Student: The target is the regulatory protein RecX from Muribaculaceae: MARHRSAARHIRQAALRHSHTDLMNRRTTSPRQALERLRDLCGRSEHCTAEIARKLYTWGIGSSDSDKIIRLLKRDRYIDDRRFTSAFVRDKFIFNHWGRLKIRAALAAKRIDRDMADSIIDEEISPEAYENSLIALLRTRSRAINADPADYDSLTRLIRFALSRGYESAAAIRAVKSPRLWDDDGDSPL

The starting design is a 63-residue minibinder: MTIPDTLEDLAEVLGDMIEVVLSPSKKSSPKERAKILAELLEKFIVFLKRFKKAVKEEIKDNE

Predicted starting complex, target first:
């Protein structure tokens, strides 16, 4: 965290904040310090605009200064919501086997533009990769419960599980009917 | 990655592990279930490291 680079200036500012206690007590970090902290944080990992805005709010930075800081971070490519979204989609799809509905909901909660999120999901996830990921997810669960394709309880459990991971009803139903789920001739995709 | 995001990932894998242990199916062998748990445990370890990193970064960011 940035320290007081101008000690004399900081001491004067602290004295002024003491004189106007209620207003000054709302700030624990200056806008300049916040910018430097955020540059360091964004250099270590990807962040979206909403995450940065929340940190600025928590640090007591006013809305006008927050907008300026965010514009600077975007100008200098420290944050980029499109870049963040691409990384998020790849990570949740590859490591979590999330379906589109769950990825979309998580991006909406991060205030990512819906049309941009949908476009990036379509770019990052081909229809073939989507089906492969769902089959891989269901094969692991099917082995765990020793699912039987002739048993309605097995199919219902697998469909519900797929829905909970954000796969569409049609995709889930198609996957539990797929010979690819029930065939023994492949290794686990893990 | 934020603390809520990494915690959600961790909780999701833990839920999968619990389901394997508490599954009512009598047909799955203990050996097969142990193999599945080993696979899930590797994923759990990855997500645990992500959660730890997110906590460390939050502490650093709020010095």
């Amino acid at each position: 965290m940035a320290r007081h680079r101008s000690a004399a200036r900081h001491i004067r500012q602290a004295a002024l904040r003491h004189s106007h206690t209620d207003l000054m007590n709302r700030r624990t970090t200056s806008p300049r310090q916040a910018l430097e902290r955020l540059r360091d944080l964004c250099g270590r990992s990807e962040h979206c605009t909403a995450e940065i805005a929340r940190k600025l709010y928590t640090w007591g930075i006013g809305s006008s200064d927050s907008d300026k800081i965010i514009r600077l971070l975007k100008r200098d490519r420290y944050i980029d919501d499109r870049r963040f979204t691409s990384a998020f989609v790849r990570d949740k799809f590859i490591f979590n086997h999330w379906g589109r509905l769950k990825i979309r909901a998580a991006l909406a909660a991060k205030r990512i533009d819906r049309d941009m999120a949908d476009s990036i999901i379509d770019e990052e996830i081909s229809p073939e990769a989507y089906e492969n990921s769902l089959i891989a997810l269901l094969r692991t669960r099917s082995r765990a419960i020793n699912a039987d394709p002739a048993d309605y309880d097995s199919l219902t459990r697998l469909i519900r599980f797929a829905l909970s991971r954000g796969y569409e009803s049609a995709a889930a139903i198609r996957a539990v009917k797929s010979p690819r789920l029930w065939d023994d001739d492949g290794d686990s995709p893990l | 990655m934020t603390i809520p995001d990494t915690l959600e990932d961790l909780a999701e894998v833990l839920g999968d592990m619990i389901e394997v242990v508490l599954s009512p199916s009598k047909k799955s062998s203990p050996k097969e279930r142990a193999k599945i748990l080993a696979e899930l445990l590797e994923k759990f370890i990855v997500f645990l490291k992500r959660f730890k990193k997110a906590v460390k970064e939050e502490i650093k960011d709020n010095e």

Where do they meet?

Tutor: Along a mostly helical, largely basic surface. The binder's first helix faces target Lys92, Trp98, Lys102 and Arg165, and its loop lies by target Ile145 and Asn146. Its second helix runs from target Arg143 past Phe95 to Arg44, Lys55 and Trp59. All structures and binding effects here are computational predictions, not measurements.

Student: Is p.Asp61Val predicted to bind less or more avidly than the start?

Tutor: More avidly, so it becomes the incumbent, our best design so far. Near the end of the second helix, Asp61 forms salt bridges with target Arg44 and Lys55. Valine instead packs against target Leu41, Trp59, Arg37 and Lys55, while binder Phe47 gains contact with target Asn96. Arginine and lysine have greasy stems, so this patch apparently rewards nonpolar packing over charge pairing.

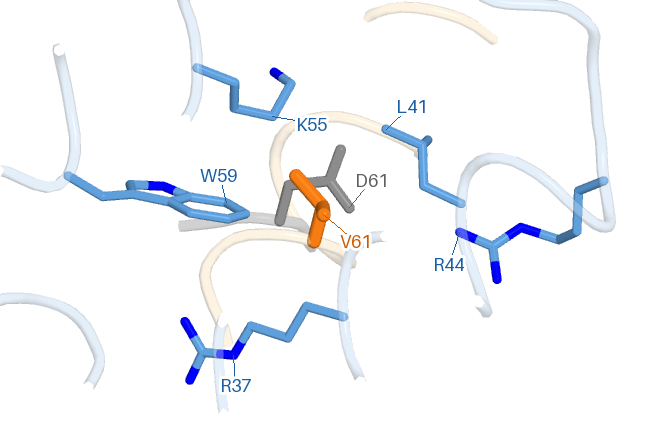
The p.Asp61Val substitution beside target Arg37, Leu41, Arg44, Lys55 and Trp59, with the old side chain gray, the new one orange and target residues blue. Here and below, any dashes link polar atoms that lie close in one sampled model; the text follows the consensus of the predictions, so the two can differ.

Student: With p.Ser25Tyr + p.Ser28His + p.Glu57Asp, does the modelled binder become less sticky?

Tutor: Yes, less sticky. In the loop, Ser25 hydrogen-bonds to the backbone of target Ile145, whereas tyrosine finds no lasting partner. Binder Glu39 also loses its salt bridge to target Arg143. These losses may outweigh the gains: binder His28 and Lys26 touch target Asn146, and Asp57 reaches target Leu41 and pairs with Arg44.

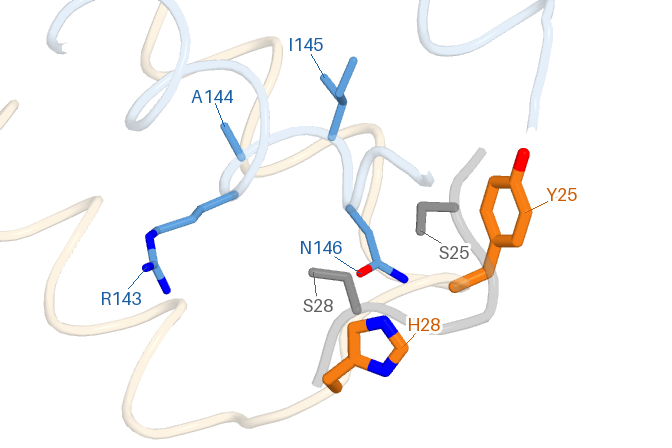
The p.Ser28His and p.Ser25Tyr substitutions with target Arg143, Ala144, Ile145 and Asn146.

Student: Is p.Asp5Glu + p.Glu8Tyr + p.Ser25Gln a predicted improvement or regression?

Tutor: A large regression. In the first helix, Glu5 keeps the salt bridge to target Lys110, but uncharged Tyr8 loses the one to target Lys102. Gln25 preserves the hold on target Ile145 and adds Asn146. The lost charge pair is a suspect, though the contacts hardly explain so steep a fall.

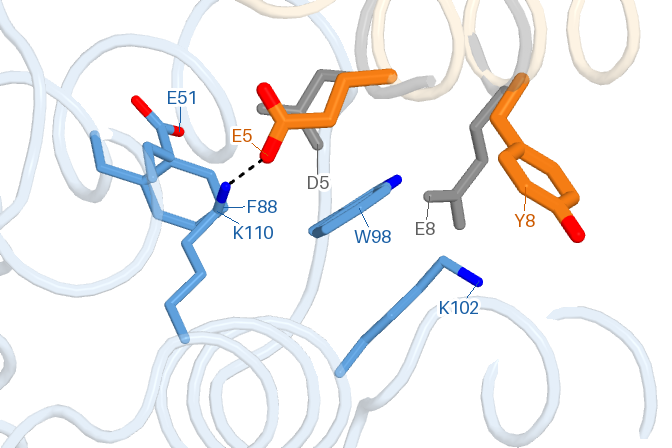
The p.Asp5Glu and p.Glu8Tyr substitutions with target Glu51, Trp98, Lys102 and Lys110.

Student: Characterise the computed effect of p.Arg33Phe + p.Glu57Gln + p.Asn62Ile.

Tutor: Very unfavourable, with no reliable binding arrangement emerging. In the incumbent's second helix, Arg33 grazes target Ala144, Glu57 rests on target Arg44, and Asn62 hydrogen-bonds to target Trp59. Isoleucine's side chain cannot make that bond, but I cannot single out a cause.

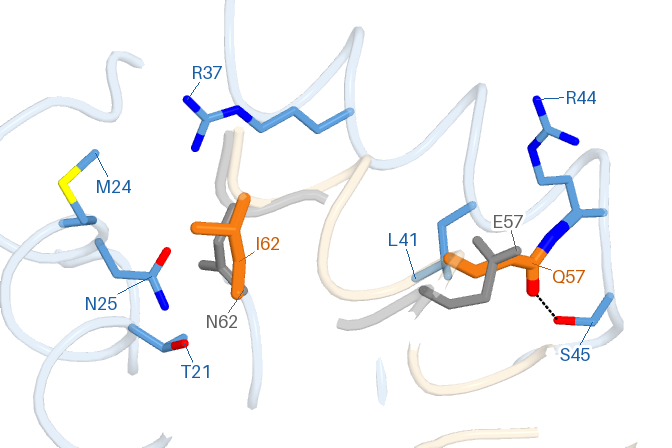
The p.Asn62Ile and p.Glu57Gln substitutions with target Arg37, Leu41, Arg44 and Ser45.

Student: What is the predicted verdict on p.Glu8Asp + p.Ser28Met + p.Lys60Glu: help, hindrance or neither?

Tutor: A hindrance. Asp8 keeps the charge but, perhaps being too short, loses target Lys102. Met28 settles against target Ala144, and Glu60 turns a like-charge encounter with target Arg44 into a salt bridge. However, binder Ser25 lets go of target Ile145, and binder Phe47 of target Asn96.

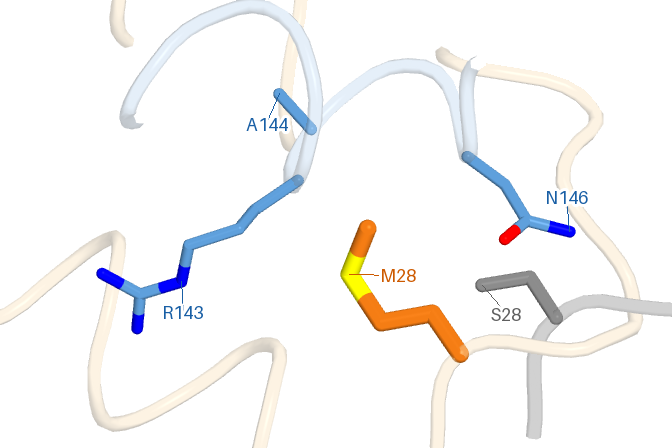
The p.Ser28Met substitution with target Arg143, Ala144 and Asn146.

Student: Is p.Asp16Ser + p.Ser25Thr + p.Glu32Ile expected to bind less or more avidly than the incumbent?

Tutor: About equally avidly, so the incumbent stays. Ser16 trades salt bridges with target Arg141 and Arg165 for a hydrogen bond to Arg165. Thr25 switches from target Ile145 to Arg157. Ile32 cannot pair with target Arg143, and binder Glu39 loses that bridge too. Either these charge pairs contribute little or the new hydrogen bonds compensate.

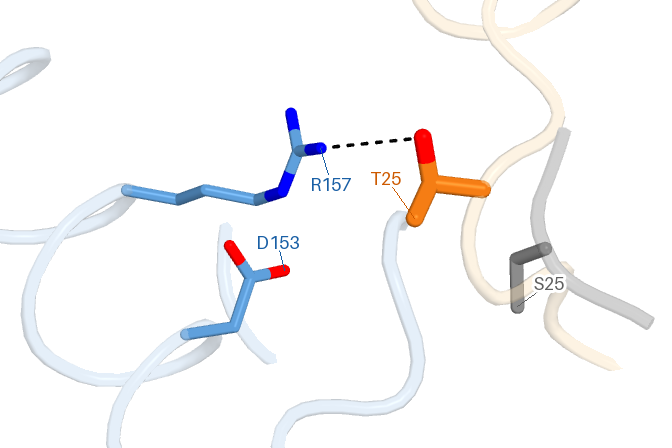
The p.Ser25Thr substitution with target Asp153 and Arg157, the old binder laid onto the new pose.

Student: Does p.Met1Tyr + p.Glu12Leu + p.Ser23Met make the binder less sticky in the predictions?

Tutor: Yes, far less. From the first helix, Glu12 hydrogen-bonds to target Trp98 and bridges Lys102 and Arg165. Leucine merely leans on Arg165. Tyr1 gains a hydrogen bond to target Asp91 and binder Glu19 a bridge to target Arg141, while Met23 in the loop has no stable contact. Losing Glu12's polar network is the likeliest cause, though it is not isolated.

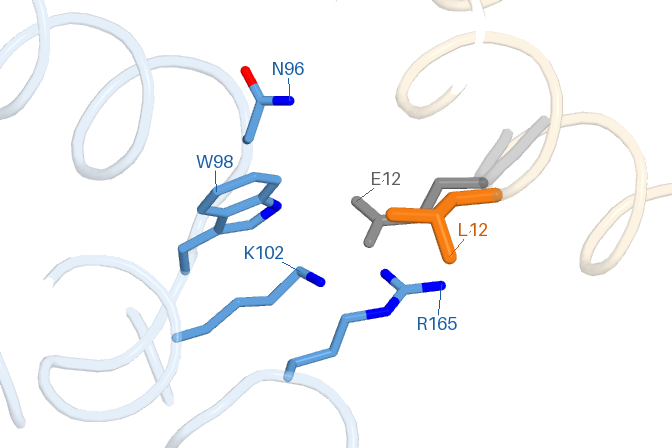
The p.Glu12Leu substitution with target Asn96, Trp98, Lys102 and Arg165.

Student: For computed binding, is p.Ser28Val + p.Leu40Tyr + p.Glu57Asp an improvement or a regression?

Tutor: An improvement, and all three join Val61 in the new incumbent. Val28 packs on target Asn146, and Tyr40, in the second helix, reaches target Thr140 where leucine had no steady partner. Asp57 still rests on target Arg44, now with a salt bridge, and also touches target Leu41. Binder Lys53 gains a hydrogen bond to that arginine's backbone, although the binder's Ser25 and Phe47 release target Ile145 and Asn96, respectively. Asp57 also appeared in a weaker design, so the credit belongs to the combination.

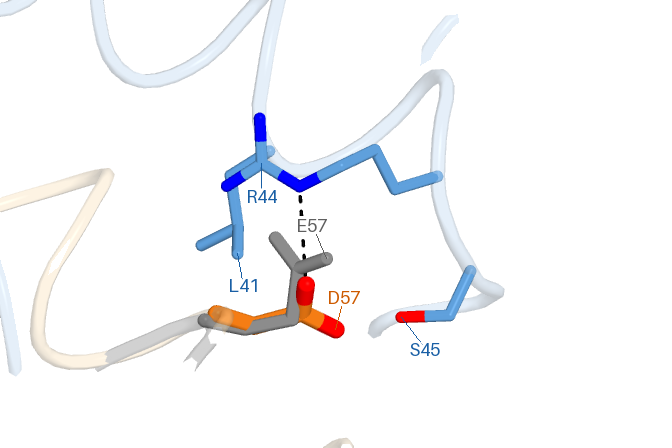
The p.Glu57Asp substitution with target Leu41, Arg44 and Ser45.

Student: Characterise the expected effect of p.Met1Glu + p.Glu39Asp + p.Tyr40His.

Tutor: Unfavourable: predicted binding suffers. Glu1 brings a negative charge close to target Asp91. The shorter Asp39 loses the salt bridge to target Arg143, and the smaller His40 only brushes target Thr140. Repulsion and lost reach could both contribute.

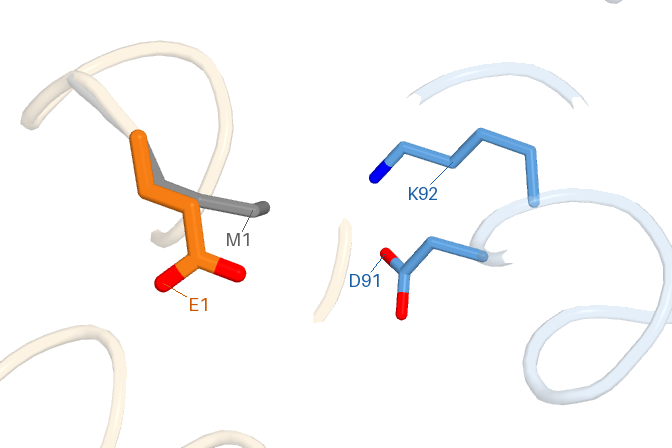
The p.Met1Glu substitution with target Asp91 and Lys92.

Student: Is p.Ile36Thr + p.Tyr40Met + p.Asp57Glu modelled as a help, a hindrance or neither?

Tutor: A hindrance. Ile36 packs against target Arg143 and Ala144, whereas Thr36 only skims that area, and Met40 scarcely meets target Thr140. Glu57 keeps the bridge to target Arg44 but leaves Leu41, and binder Lys53 loses its hydrogen bond. Looser packing along the second helix seems the common thread.

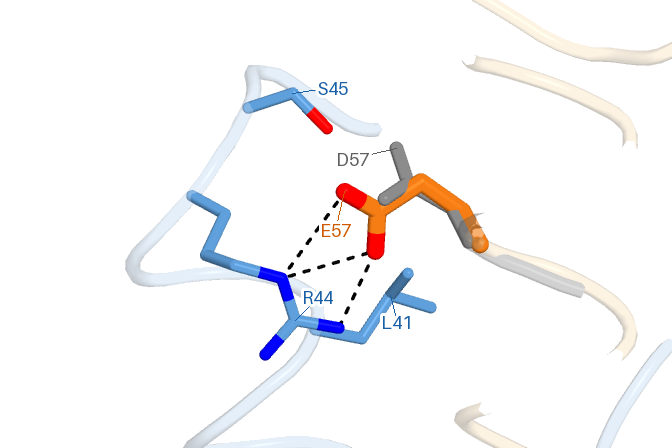
The p.Asp57Glu substitution with target Leu41, Arg44 and Ser45.

Student: Is p.Glu12Arg + p.Asp16Tyr + p.Val20Phe predicted to bind less or more avidly?

Tutor: Far less avidly, with no trustworthy placement on the target. The incumbent's Glu12 and Asp16 pair with the basic cluster of target Lys102, Arg141 and Arg165, and Val20 grazes target Ala144. Reversing one charge, removing another and adding bulky rings plausibly spoils the first helix's fit.

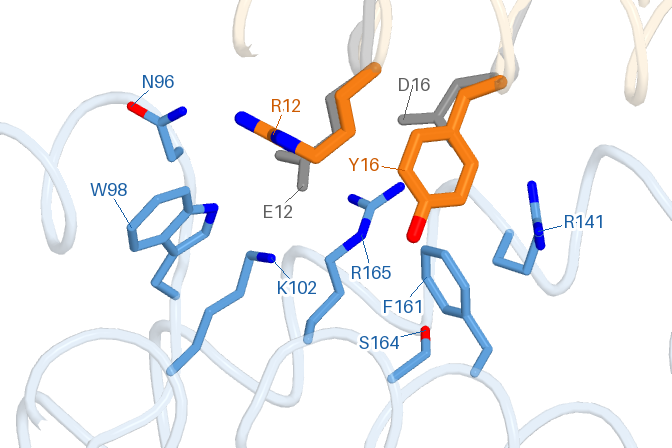
The p.Glu12Arg and p.Asp16Tyr substitutions with target Trp98, Lys102, Arg141 and Arg165, the variant laid onto the earlier design's pose.

Student: With p.Asp5Ser + p.Glu12Lys + p.Lys27Glu, is the binder expected to become less sticky?

Tutor: Yes, much less, and again its position is uncertain. Ser5 cannot supply Asp5's salt bridge to target Lys110, and Glu27 replaces a loop lysine that packs on target Asn146. Lys12 would face positive charges. Every design replacing Glu12 has fallen sharply, which implicates it, although each carries other substitutions.

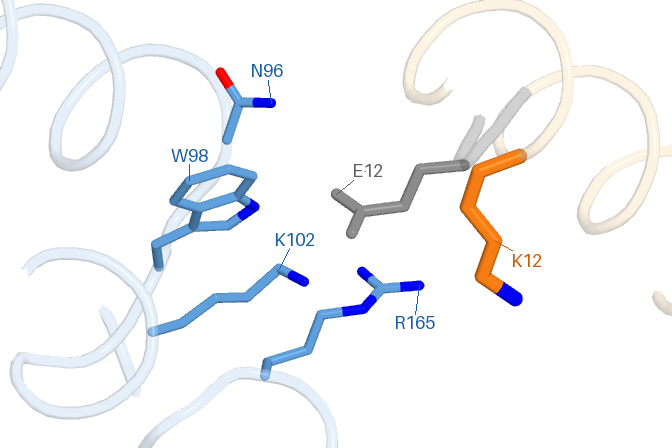
The p.Glu12Lys substitution with target Trp98, Lys102 and Arg165, the variant laid onto the earlier design's pose.

Student: Is p.Pro30Glu + p.Val46Met + p.Lys60Glu a computed improvement or regression?

Tutor: Neither; it performs on par and is not kept. All three lie in the second helix. Position 30 stays clear of the target, Met46 newly packs on target Phe95, and Glu60 pairs with target Arg44. The added contacts bring no evident benefit.

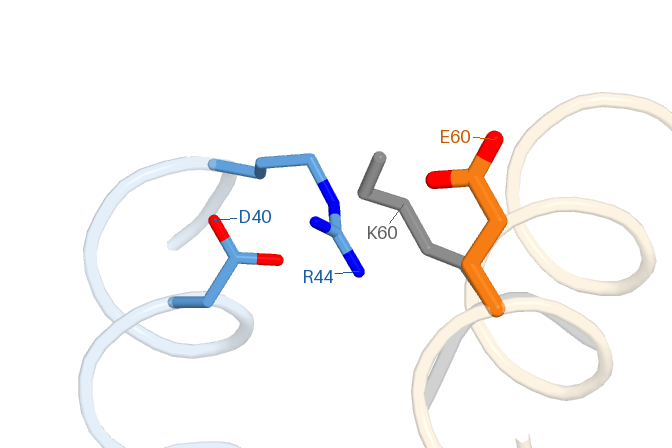
The p.Lys60Glu substitution with target Asp40 and Arg44.

Student: Characterise the modelled effect of p.Lys60Glu alone.

Tutor: Neutral: predicted binding is essentially unaltered, and Lys60 stays. Glutamate replaces lysine's like-charge packing against target Arg44 with a salt bridge. Perhaps the attraction only repays the lost packing and the cost of shedding water. Target Asp40 is also nearby and may oppose an acid.

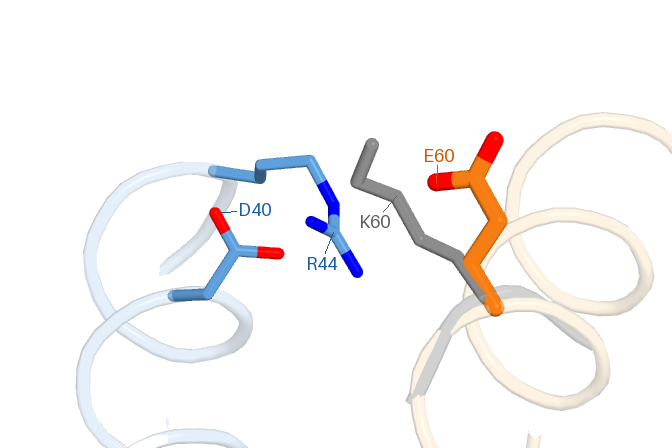
The p.Lys60Glu substitution on its own, with target Asp40 and Arg44.

Student: What is the computed verdict on p.Pro24Ser + p.Lys35Glu + p.Phe47His?

Tutor: Neither help nor hindrance, really. Ser24 in the loop just brushes target Ala144, and Glu35 drops lysine's faint contact with target Arg143. His47 packs on target Phe95 as phenylalanine does, suggesting that either ring can serve there.

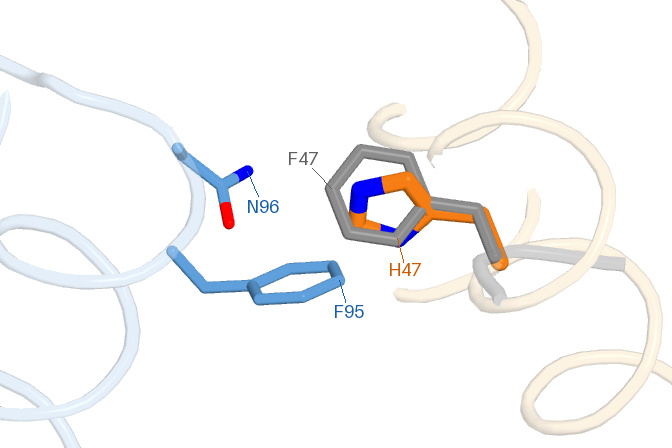
The p.Phe47His substitution with target Phe95 and Asn96.

Student: Is p.Asp9Gln + p.Ile36Arg + p.Glu39Asp expected to bind less or more avidly?

Tutor: Far less avidly, without a dependable bound structure. In the incumbent, Asp9 bridges target Lys92 and hydrogen-bonds to Asn96, while Ile36 and Glu39 both engage target Arg143. Glutamine removes a charge, Arg36 would put a positive charge beside that arginine, and Asp39 has less reach. Any of these could matter.

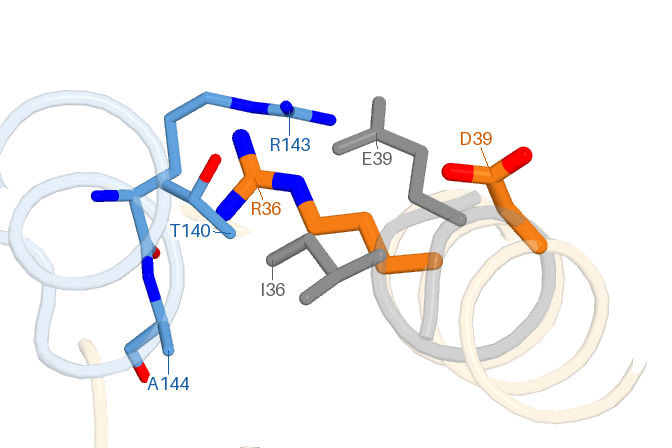
The p.Ile36Arg and p.Glu39Asp substitutions with target Thr140, Arg143 and Ala144, the variant laid onto the earlier design's pose.

Student: Does p.Pro4Glu + p.Leu22Val + p.Lys35Glu make the modelled binder less sticky?

Tutor: No, about equally sticky. Glu4, early in the first helix, gains a salt bridge to target Arg54, while Val22 and Glu35 make no sustained contact. Once more, an extra charge pair brings no clear gain.

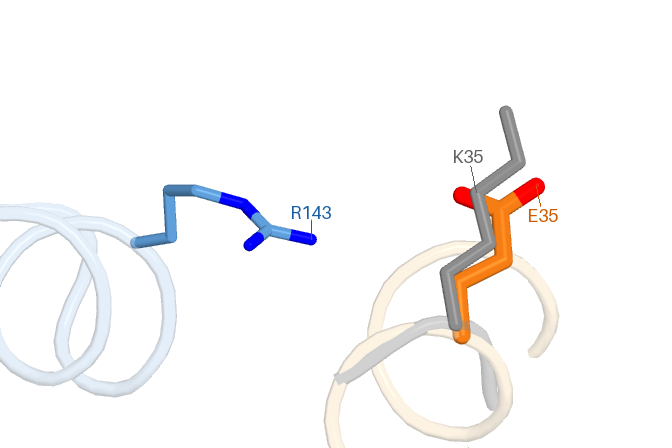
The p.Lys35Glu substitution with target Arg143.

Student: Which design is best overall?

Tutor: The one carrying p.Ser28Val + p.Leu40Tyr + p.Glu57Asp + p.Asp61Val, predicted to bind better than the start, with a confidently modelled interface: MTIPDTLEDLAEVLGDMIEVVLSPSKKVSPKERAKILAEYLEKFIVFLKRFKKAVKDEIKVNE

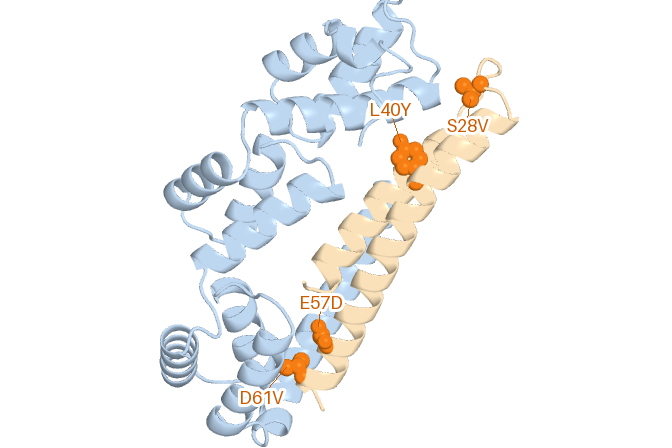
The whole final complex, with the target pale blue, the binder pale orange and side chains that differ from the start as orange spheres.

Student: So what does this target want from a binder?

Tutor: The predictions favour an acidic first helix, above all Glu12 facing target Trp98, Lys102 and Arg165. Binder Asp5 and Asp9 also pair with target lysines, while Asp16 seems more negotiable.

Along the second helix, they favour close packing. The clearest case is nonpolar Val61 against target Leu41 and Trp59, the only gain traced to a single substitution. Evidence from combinations supports Ile36 and Glu39 at target Arg143, a large ring at binder position 40 reaching target Thr140, and the short Asp57 by target Leu41 and Arg44. It also supports Val28 in the loop against target Asn146.

They argue against a basic or greasy residue at binder position 12, shorter side chains at 36 and 39, and replacing Tyr40 with histidine or methionine. Nor do they favour simply adding salt bridges: the one at binder position 60 leaves computed binding where it was.